The binder, a nanobody, covers a surface of helices and an adjoining loop on a phage protein from Gualtarvirus. The helices present many aromatic and aliphatic side chains, while the loop includes acidic ones.

Target: MYAYAVVYKDKDGYVEYVKNPDTDSYMLYDNNQTAQKAVSFIKEYYKNLLKPKVITKRRFFKKEIIYERIPDVLRNQYKNILNTITVKKVSIL

Starting binder: QVQLVESGGGLVQAEGSLRLSCLVSGDISRPPDLGWYRQAPGKQREFVARIILVLGPEYADSVRGRFTISKDNSKKTLYLQMGSLQPEDTAVYYCRLQSGRDYWGQGTQVTVSS

In silico complex, binder last:
């Protein structure tokens, strides 16, 4: 009996199983298509995290835009998630 | 149409504790990026803590080990438990929700006396 898990690889190449933060349960699906949709959602989420974020100051009638800078360590972690997040077929009993 | 309402700020002595709450109201079409930022007088607004998908909680180095972020989805509430407070933590604390757009709360004042 098989399930489809959402996984990524840590910095050392070991497989990490992703949990749903709302339920604290592993992201396991009974079909590949649903698992792939979850992976696609996570990829889009991380692409957005990597975009510059506005910390806006507004003064009078002119908008001054200040962007949040992501530390390199975190940026590398986000890129690693984006590059390695995938579906893994797993045996369950 | 998303609204954020912060509460729980106040005056506290150094080494004290406070718990901030952020009630999220309105319709959210996708899981949001929820976090806390703060701004001290004369300083730029800075990141404090957030919860992100997959990796979970992230903290600024200045608060790691002293602050804990959490959420209660049934109450639509984000929390910041602040312990071992120091005068340097004095700031207006803001809740932020990002889900395609940026939403900010009005802010709640935290003042830590020596």
């Amino acid at each position: 009996m098989y399930a489809y898990a959402v996984v990524y690889k840590d910095k050392d190449g070991y497989v990490e199983y992703v949990k749903n933060p709302d339920t604290d349960s592993y992201m396991l699906y009974d079909n590949n298509q649903t698992a792939q949709k979850a992976v696609s959602f996570i990829k889009e989420y991380y692409k957005n995290l990597l975009k510059p974020k506005v910390i806006t100051k507004r003064r009078f009638f002119k908008k001054e835009i200040i962007y949040e800078r992501i530390p390199d360590v975190l940026r590398n972690q986000y890129k690693n998630i984006l590059n390695t997040i995938t579906v893994k077929k797993v045996s369950i009993l | 149409q998303v609204q954020l309402v912060e509460s729980g700020g106040g005056l506290v002595q150094a080494e004290g504790s406070l718990r901030l709450s952020c009630l999220v109201s309105g319709d959210i079409s996708r899981p949001p990026d929820l976090g806390w930022y703060r701004q001290a007088p004369g300083k730029q607004r800075e990141f404090v803590a957030r919860i992100i998908l997959v990796l979970g909680p992230e903290y600024a180095d200045s608060v790691r080990g002293r602050f804990t972020i959490s959420k209660d989805n049934s109450k639509k509430t984000l929390y910041l438990q602040m312990g071992s407070l120091q005068p340097e933590d004095t700031a207006v604390y803001y809740c932020r929700l990002q889900s395609g757009r940026d939403y900010w709360g009005q802010g709640t004042q935290v003042t830590v006396s020596s």

All structures and binding effects here are model predictions, and experiments might show otherwise. Numbering is sequential along each chain, not by an antibody scheme. Each trial mutates the template, meaning the best design so far.

## Trial 1: I52K/L55F/D102N

In the binder's CDR2, I52 packs against target Y45, L49 and Y78, and L55 against Y46, Y78 and I81. CDR3's D102 grazes target V54. What does I52K/L55F/D102N do?

Result: Predicted binding is sharply reduced, and no reliable pose emerges. Burying lysine among hydrophobic residues may be costly, though no mutation is isolated.

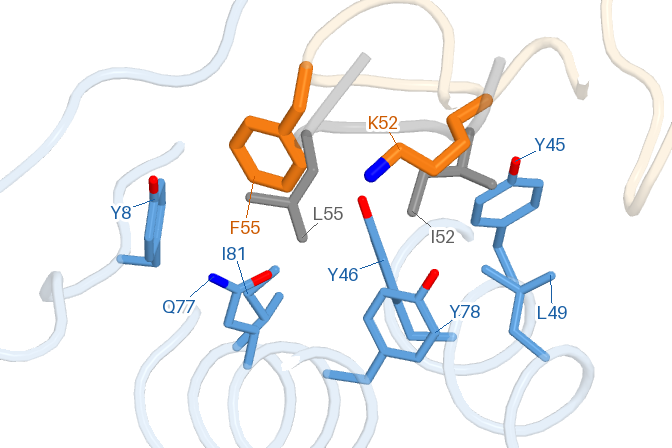
L55F and I52K near target Y45, Y46 and Y78, with old side chains gray, new ones orange and target residues blue. Dashes in these pictures mark polar contacts in a single prediction; a bond that most other predictions lack is treated as absent in the text.

## Trial 2: R50V/I51Y/R96D

CDR2's R50 hydrogen-bonds to target Y78, I51 brushes Y45, and CDR3's R96 forms a salt bridge with target E68. How does R50V/I51Y/R96D fare?

Result: A large predicted loss, with the placement uncertain. Valine cannot make arginine's hydrogen bond, and aspartate could repel E68.

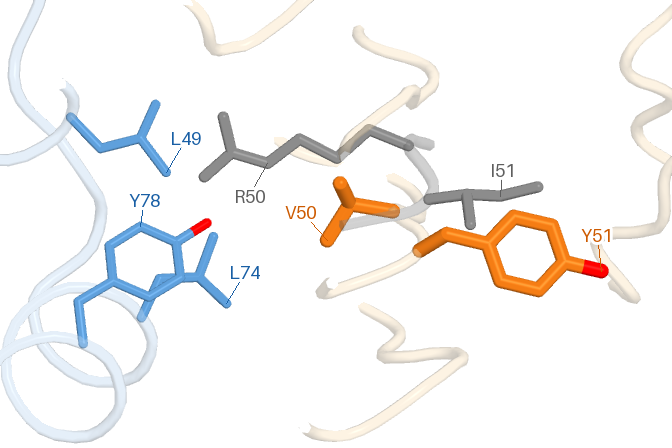
R50V and I51Y with target L49, L74 and Y78.

## Trial 3: R30F

R30, in CDR1, lies against target F41. What happens with R30F?

Result: Predicted binding is essentially unchanged. F30 rests on target D22 instead, perhaps trading one modest contact for another.

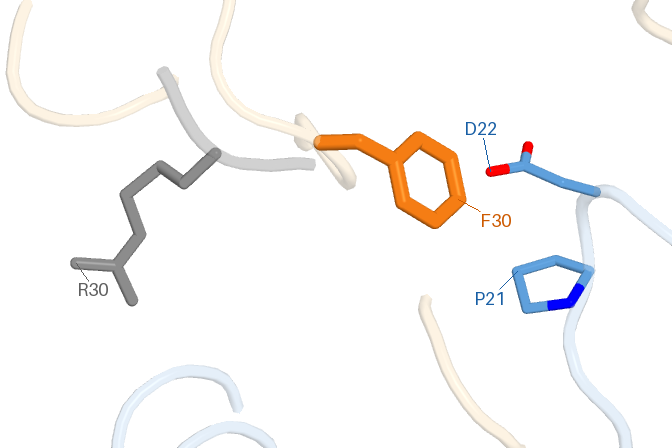
R30F near target P21 and D22, with the template overlaid on the variant's pose.

## Trial 4: D33Y/L53I/L55F

CDR1's D33 skims target Y45 and L49. CDR2's L53 packs against P21, F41, I42 and Y45, its backbone hydrogen-bonding to Y45 and Y46, while L55 meets Y46, Y78 and I81. What follows from D33Y/L53I/L55F?

Result: The variant is expected to be a far weaker binder and has no dependable pose. Added rings and altered branching may crowd the helices.

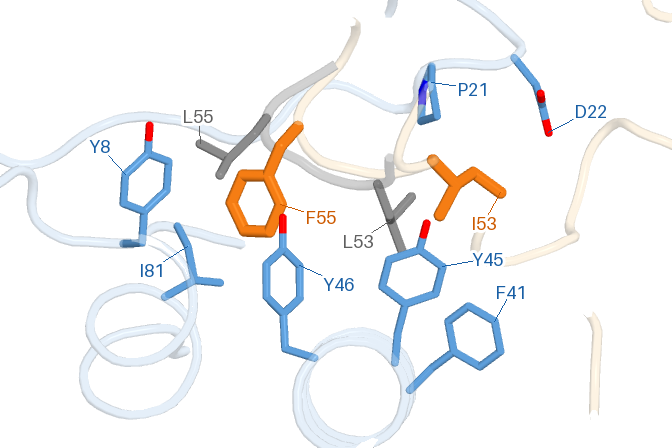
L53I and L55F near target F41, Y45 and Y46, with the variant overlaid on the template's pose.

## Trial 5: R30I

What if R30I puts a branched hydrophobe where arginine touches target F41?

Result: The mutation is predicted to be harmless. I30 makes no lasting contact, suggesting that arginine contributes little here.

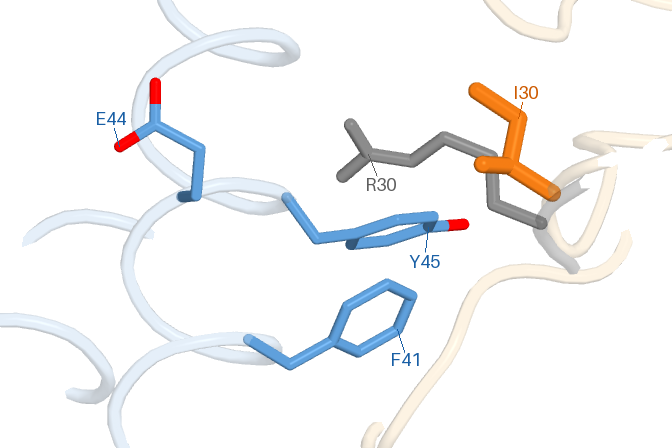
R30I with target F41, E44 and Y45.

## Trial 6: L55Y

Binder L55 sits among target Y46, Y78 and I81. How does L55Y suit these neighbors?

Result: It is computed to be highly unfavorable, leaving the pose unresolved. The site probably suits leucine's size and nonpolar character better than a bulky ring with a hydroxyl.

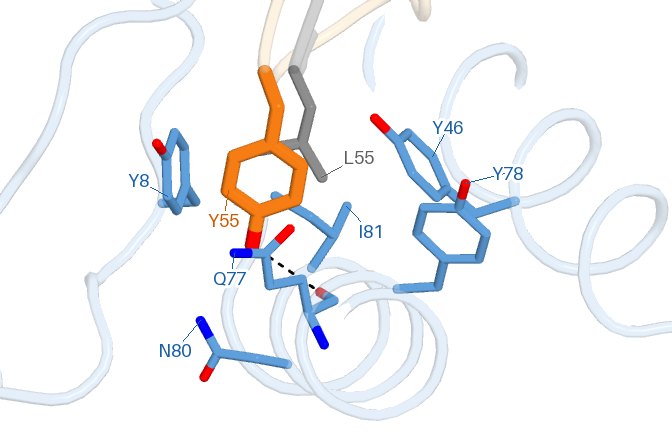
L55Y with target Y46, Y78 and I81.

## Trial 7: P31I/I52Y/E58I

CDR1's P31 has no stable contact, I52 touches target Y45, L49 and Y78, and CDR2's E58 lies against L74 and hydrogen-bonds to Y78. What does P31I/I52Y/E58I bring?

Result: Predicted binding falls steeply, with no trustworthy pose. Crowding at 52, a lost hydrogen bond at 58 or a looser CDR1 could each contribute.

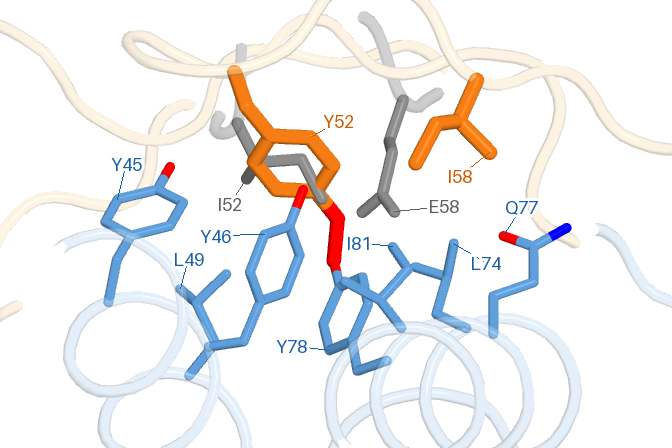
I52Y and E58I with target Y45, L74 and Y78.

## Trial 8: L53V/L55N/E58A

Binder L53 reaches target P21, F41, I42 and Y45, while L55 and E58 both contact Y78. What is the effect of L53V/L55N/E58A?

Result: Another large predicted loss, without a clear pose. Asparagine brings polarity into a hydrophobic site, and alanine cannot hydrogen-bond to Y78, so several causes are plausible.

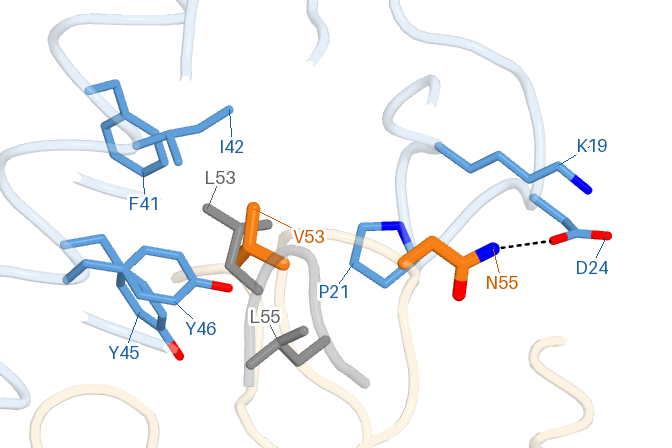
L53V and L55N with target P21, I42 and Y46.

## Trial 9: R50W/I52V/E58L

Binder R50 and E58 hydrogen-bond to target Y78, and I52 packs against it. Can hydrophobic replacements, R50W/I52V/E58L, serve?

Result: The set is predicted to be very harmful, and the binder cannot be placed reliably. Y78 may need its polar partners.

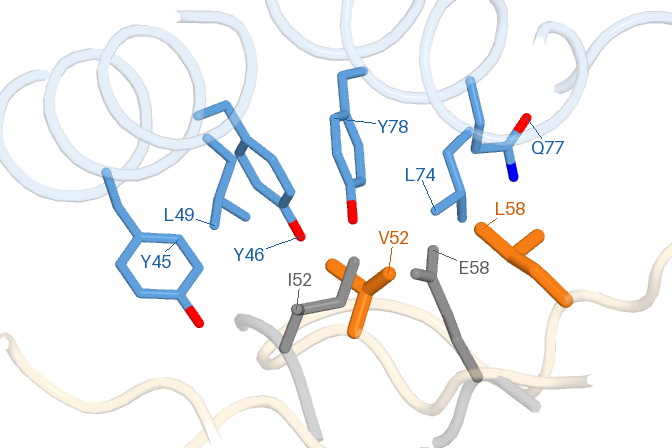
I52V and E58L with target Y45, L74 and Y78.

## Trial 10: L53V/V54A/R96K

Binder L53 and V54 both touch target I42, V54 also meets Y8, V18 and Y46, and R96 pairs with E68. How does L53V/V54A/R96K compare?

Result: Predicted binding is greatly reduced and the pose doubtful. Lysine keeps the charge, so shrinking adjacent hydrophobes seems the likelier cause.

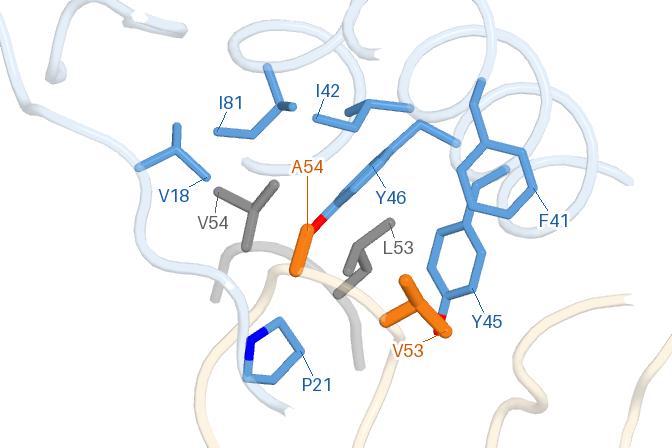
L53V and V54A near target V18, I42 and Y46, with the variant overlaid on the template's pose.

## Trial 11: L53V

Binder L53 spans target P21, F41, I42 and Y45. What does L53V do alone?

Result: A plain predicted loss. V53 retains I42, Y45 and the backbone hydrogen bonds, but in this pose it seems too short to reach P21 and F41.

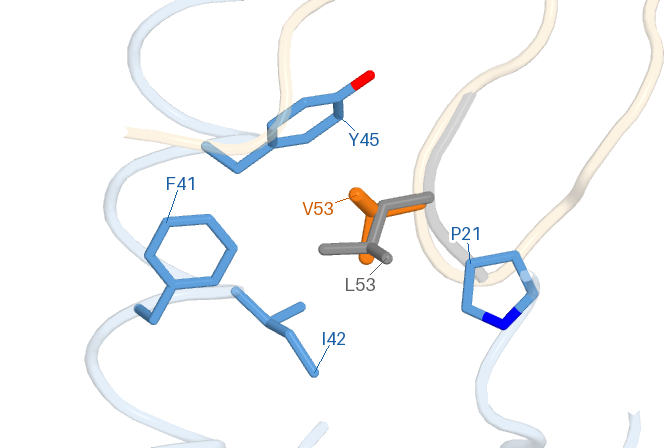
L53V with target P21, F41, I42 and Y45.

## Trial 12: R50I/L53I/D102K

R50 bonds to target Y78, L53 lies between P21 and the helix bearing I42, and D102 grazes target V54. Where does R50I/L53I/D102K lead?

Result: A much weaker binder is expected, with no settled pose. Losing R50's hydrogen bond or reshaping position 53 might be responsible.

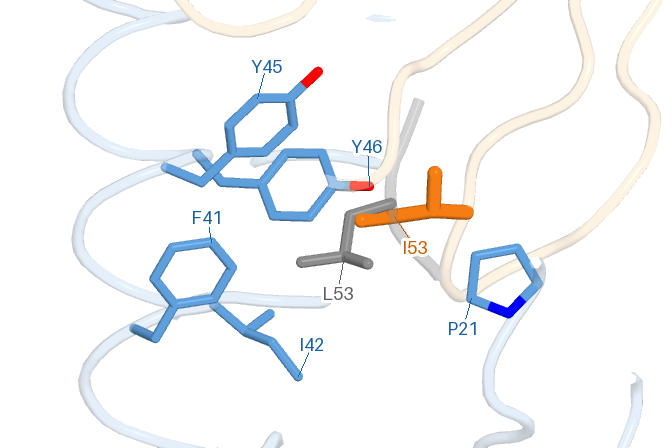
L53I with target P21, F41 and I42.

## Trial 13: I51F

Binder I51 only brushes target Y45. Does I51F matter?

Result: It is computed to be unfavorable, and the pose becomes unreliable. Contacts do not explain this, though the ring might disturb CDR2's shape.

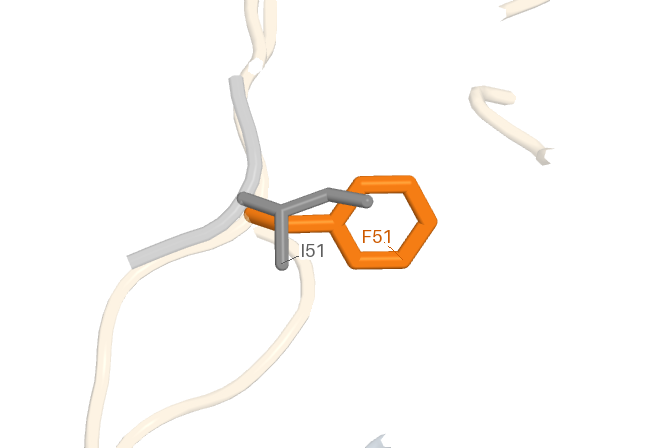
I51F, with no target residue close enough to draw.

## Trial 14: I52L

I52 nestles against target Y45, L49 and Y78. What does the isomer swap I52L change?

Result: Predicted binding stays about level, so the starting design remains the template. L52 keeps L49 and Y78 but leaves Y45. Binder R30 loses F41, while binder Q44 gains target I66 and R50 pairs with E68, possibly compensating.

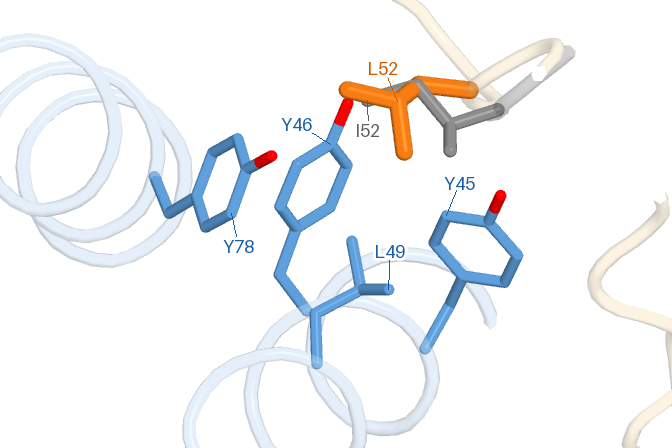
I52L with target Y45, L49 and Y78.

## Trial 15: R30F/P32L/D33E

In CDR1, R30 touches target F41, P32 has no stable contact, and D33 skims Y45 and L49. What comes of R30F/P32L/D33E?

Result: A large predicted gain, and this becomes the template. F30 packs against target M27, A38, F41 and I42, L32 against F41, I42 and Y45, and E33 hydrogen-bonds to Y45. The pose shifts: binder L53, V54 and L55 gain target M27, I81 and Q77, respectively, while binder Y37 leaves E68 and I52 leaves L49.

CDR1 now covers the hydrophobic helix face, probably explaining the gain. R30F alone was neutral, so P32L, D33E or both seem necessary, but their shares are unknown.

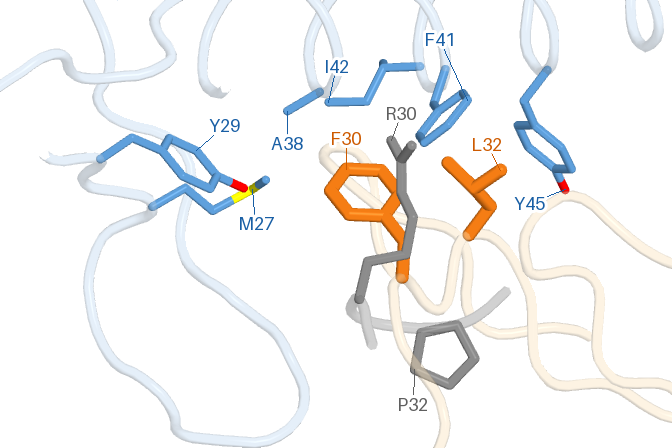
R30F and P32L near target F41, I42 and Y45, with the previous template overlaid on the variant's pose.

## Trial 16: L53V

In this template, binder L53 touches target V18, P21, M27 and I42, and its backbone hydrogen-bonds to Y46. How does L53V fare here?

Result: The mutation is predicted to be helpful and is kept. V53 holds P21, I42 and the backbone bond. Binder F30 exchanges M27 for Y29, T34 and K37, while L55 loses Q77 and a backbone bond to Y46. With CDR1 now covering F41, valine's shorter reach may cost less than in trial 11 and may let F30 settle differently.

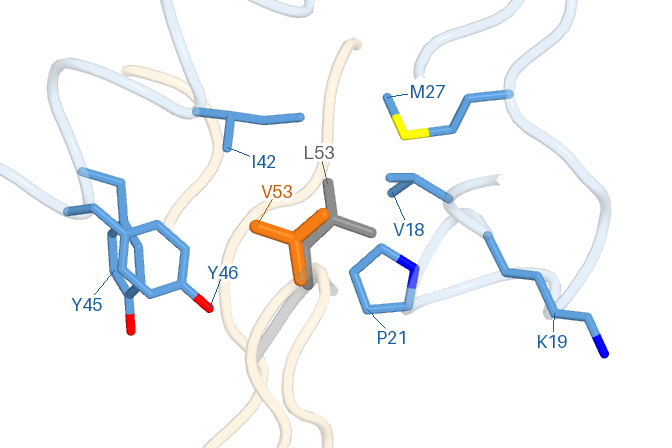
L53V with target P21, I42 and Y46.

## What the predictions favor

The best design carries R30F/P32L/D33E/L53V. It is expected to bind far more strongly than the start, and its interface is modelled with confidence.

Final binder: QVQLVESGGGLVQAEGSLRLSCLVSGDISFPLELGWYRQAPGKQREFVARIIVVLGPEYADSVRGRFTISKDNSKKTLYLQMGSLQPEDTAVYYCRLQSGRDYWGQGTQVTVSS

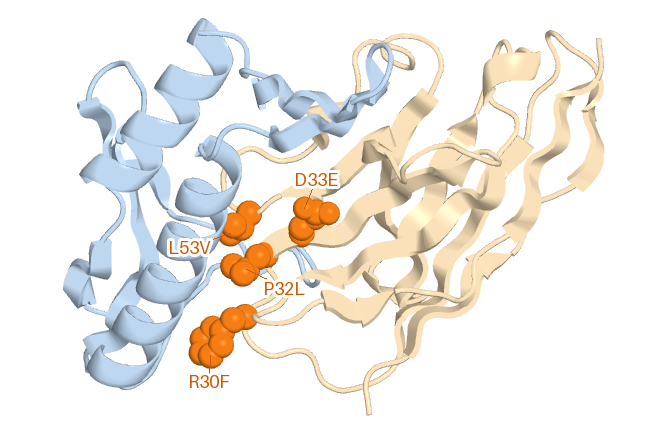
The whole final complex, with the target pale blue, the binder pale orange and the mutated side chains as orange spheres.

The predictions favor covering the target's helix around F41, I42 and Y45 with both CDR1 and CDR2. In CDR1, that means an aromatic at 30, an aliphatic at 32 and a hydrogen-bond partner for Y45 at 33, introduced together. In CDR2, aliphatic residues at 52 to 55 meet target P21, I42, Y45, Y46, Y78 and I81. Position 53 prefers leucine with the original CDR1 and valine with the remodelled one.

Polar contacts border this core: binder E58 bonds to target Y78, and framework K71 and N73 engage D22 and T23. Keeping them looks prudent, though none was tested alone.

The clearest mutations to avoid are L55Y and I51F, each a predicted loss by itself. Charge or a ring at 52, asparagine or phenylalanine at 55, alanine at 54, and hydrophobes at 50 or 58 also look risky, but were tried only in combinations.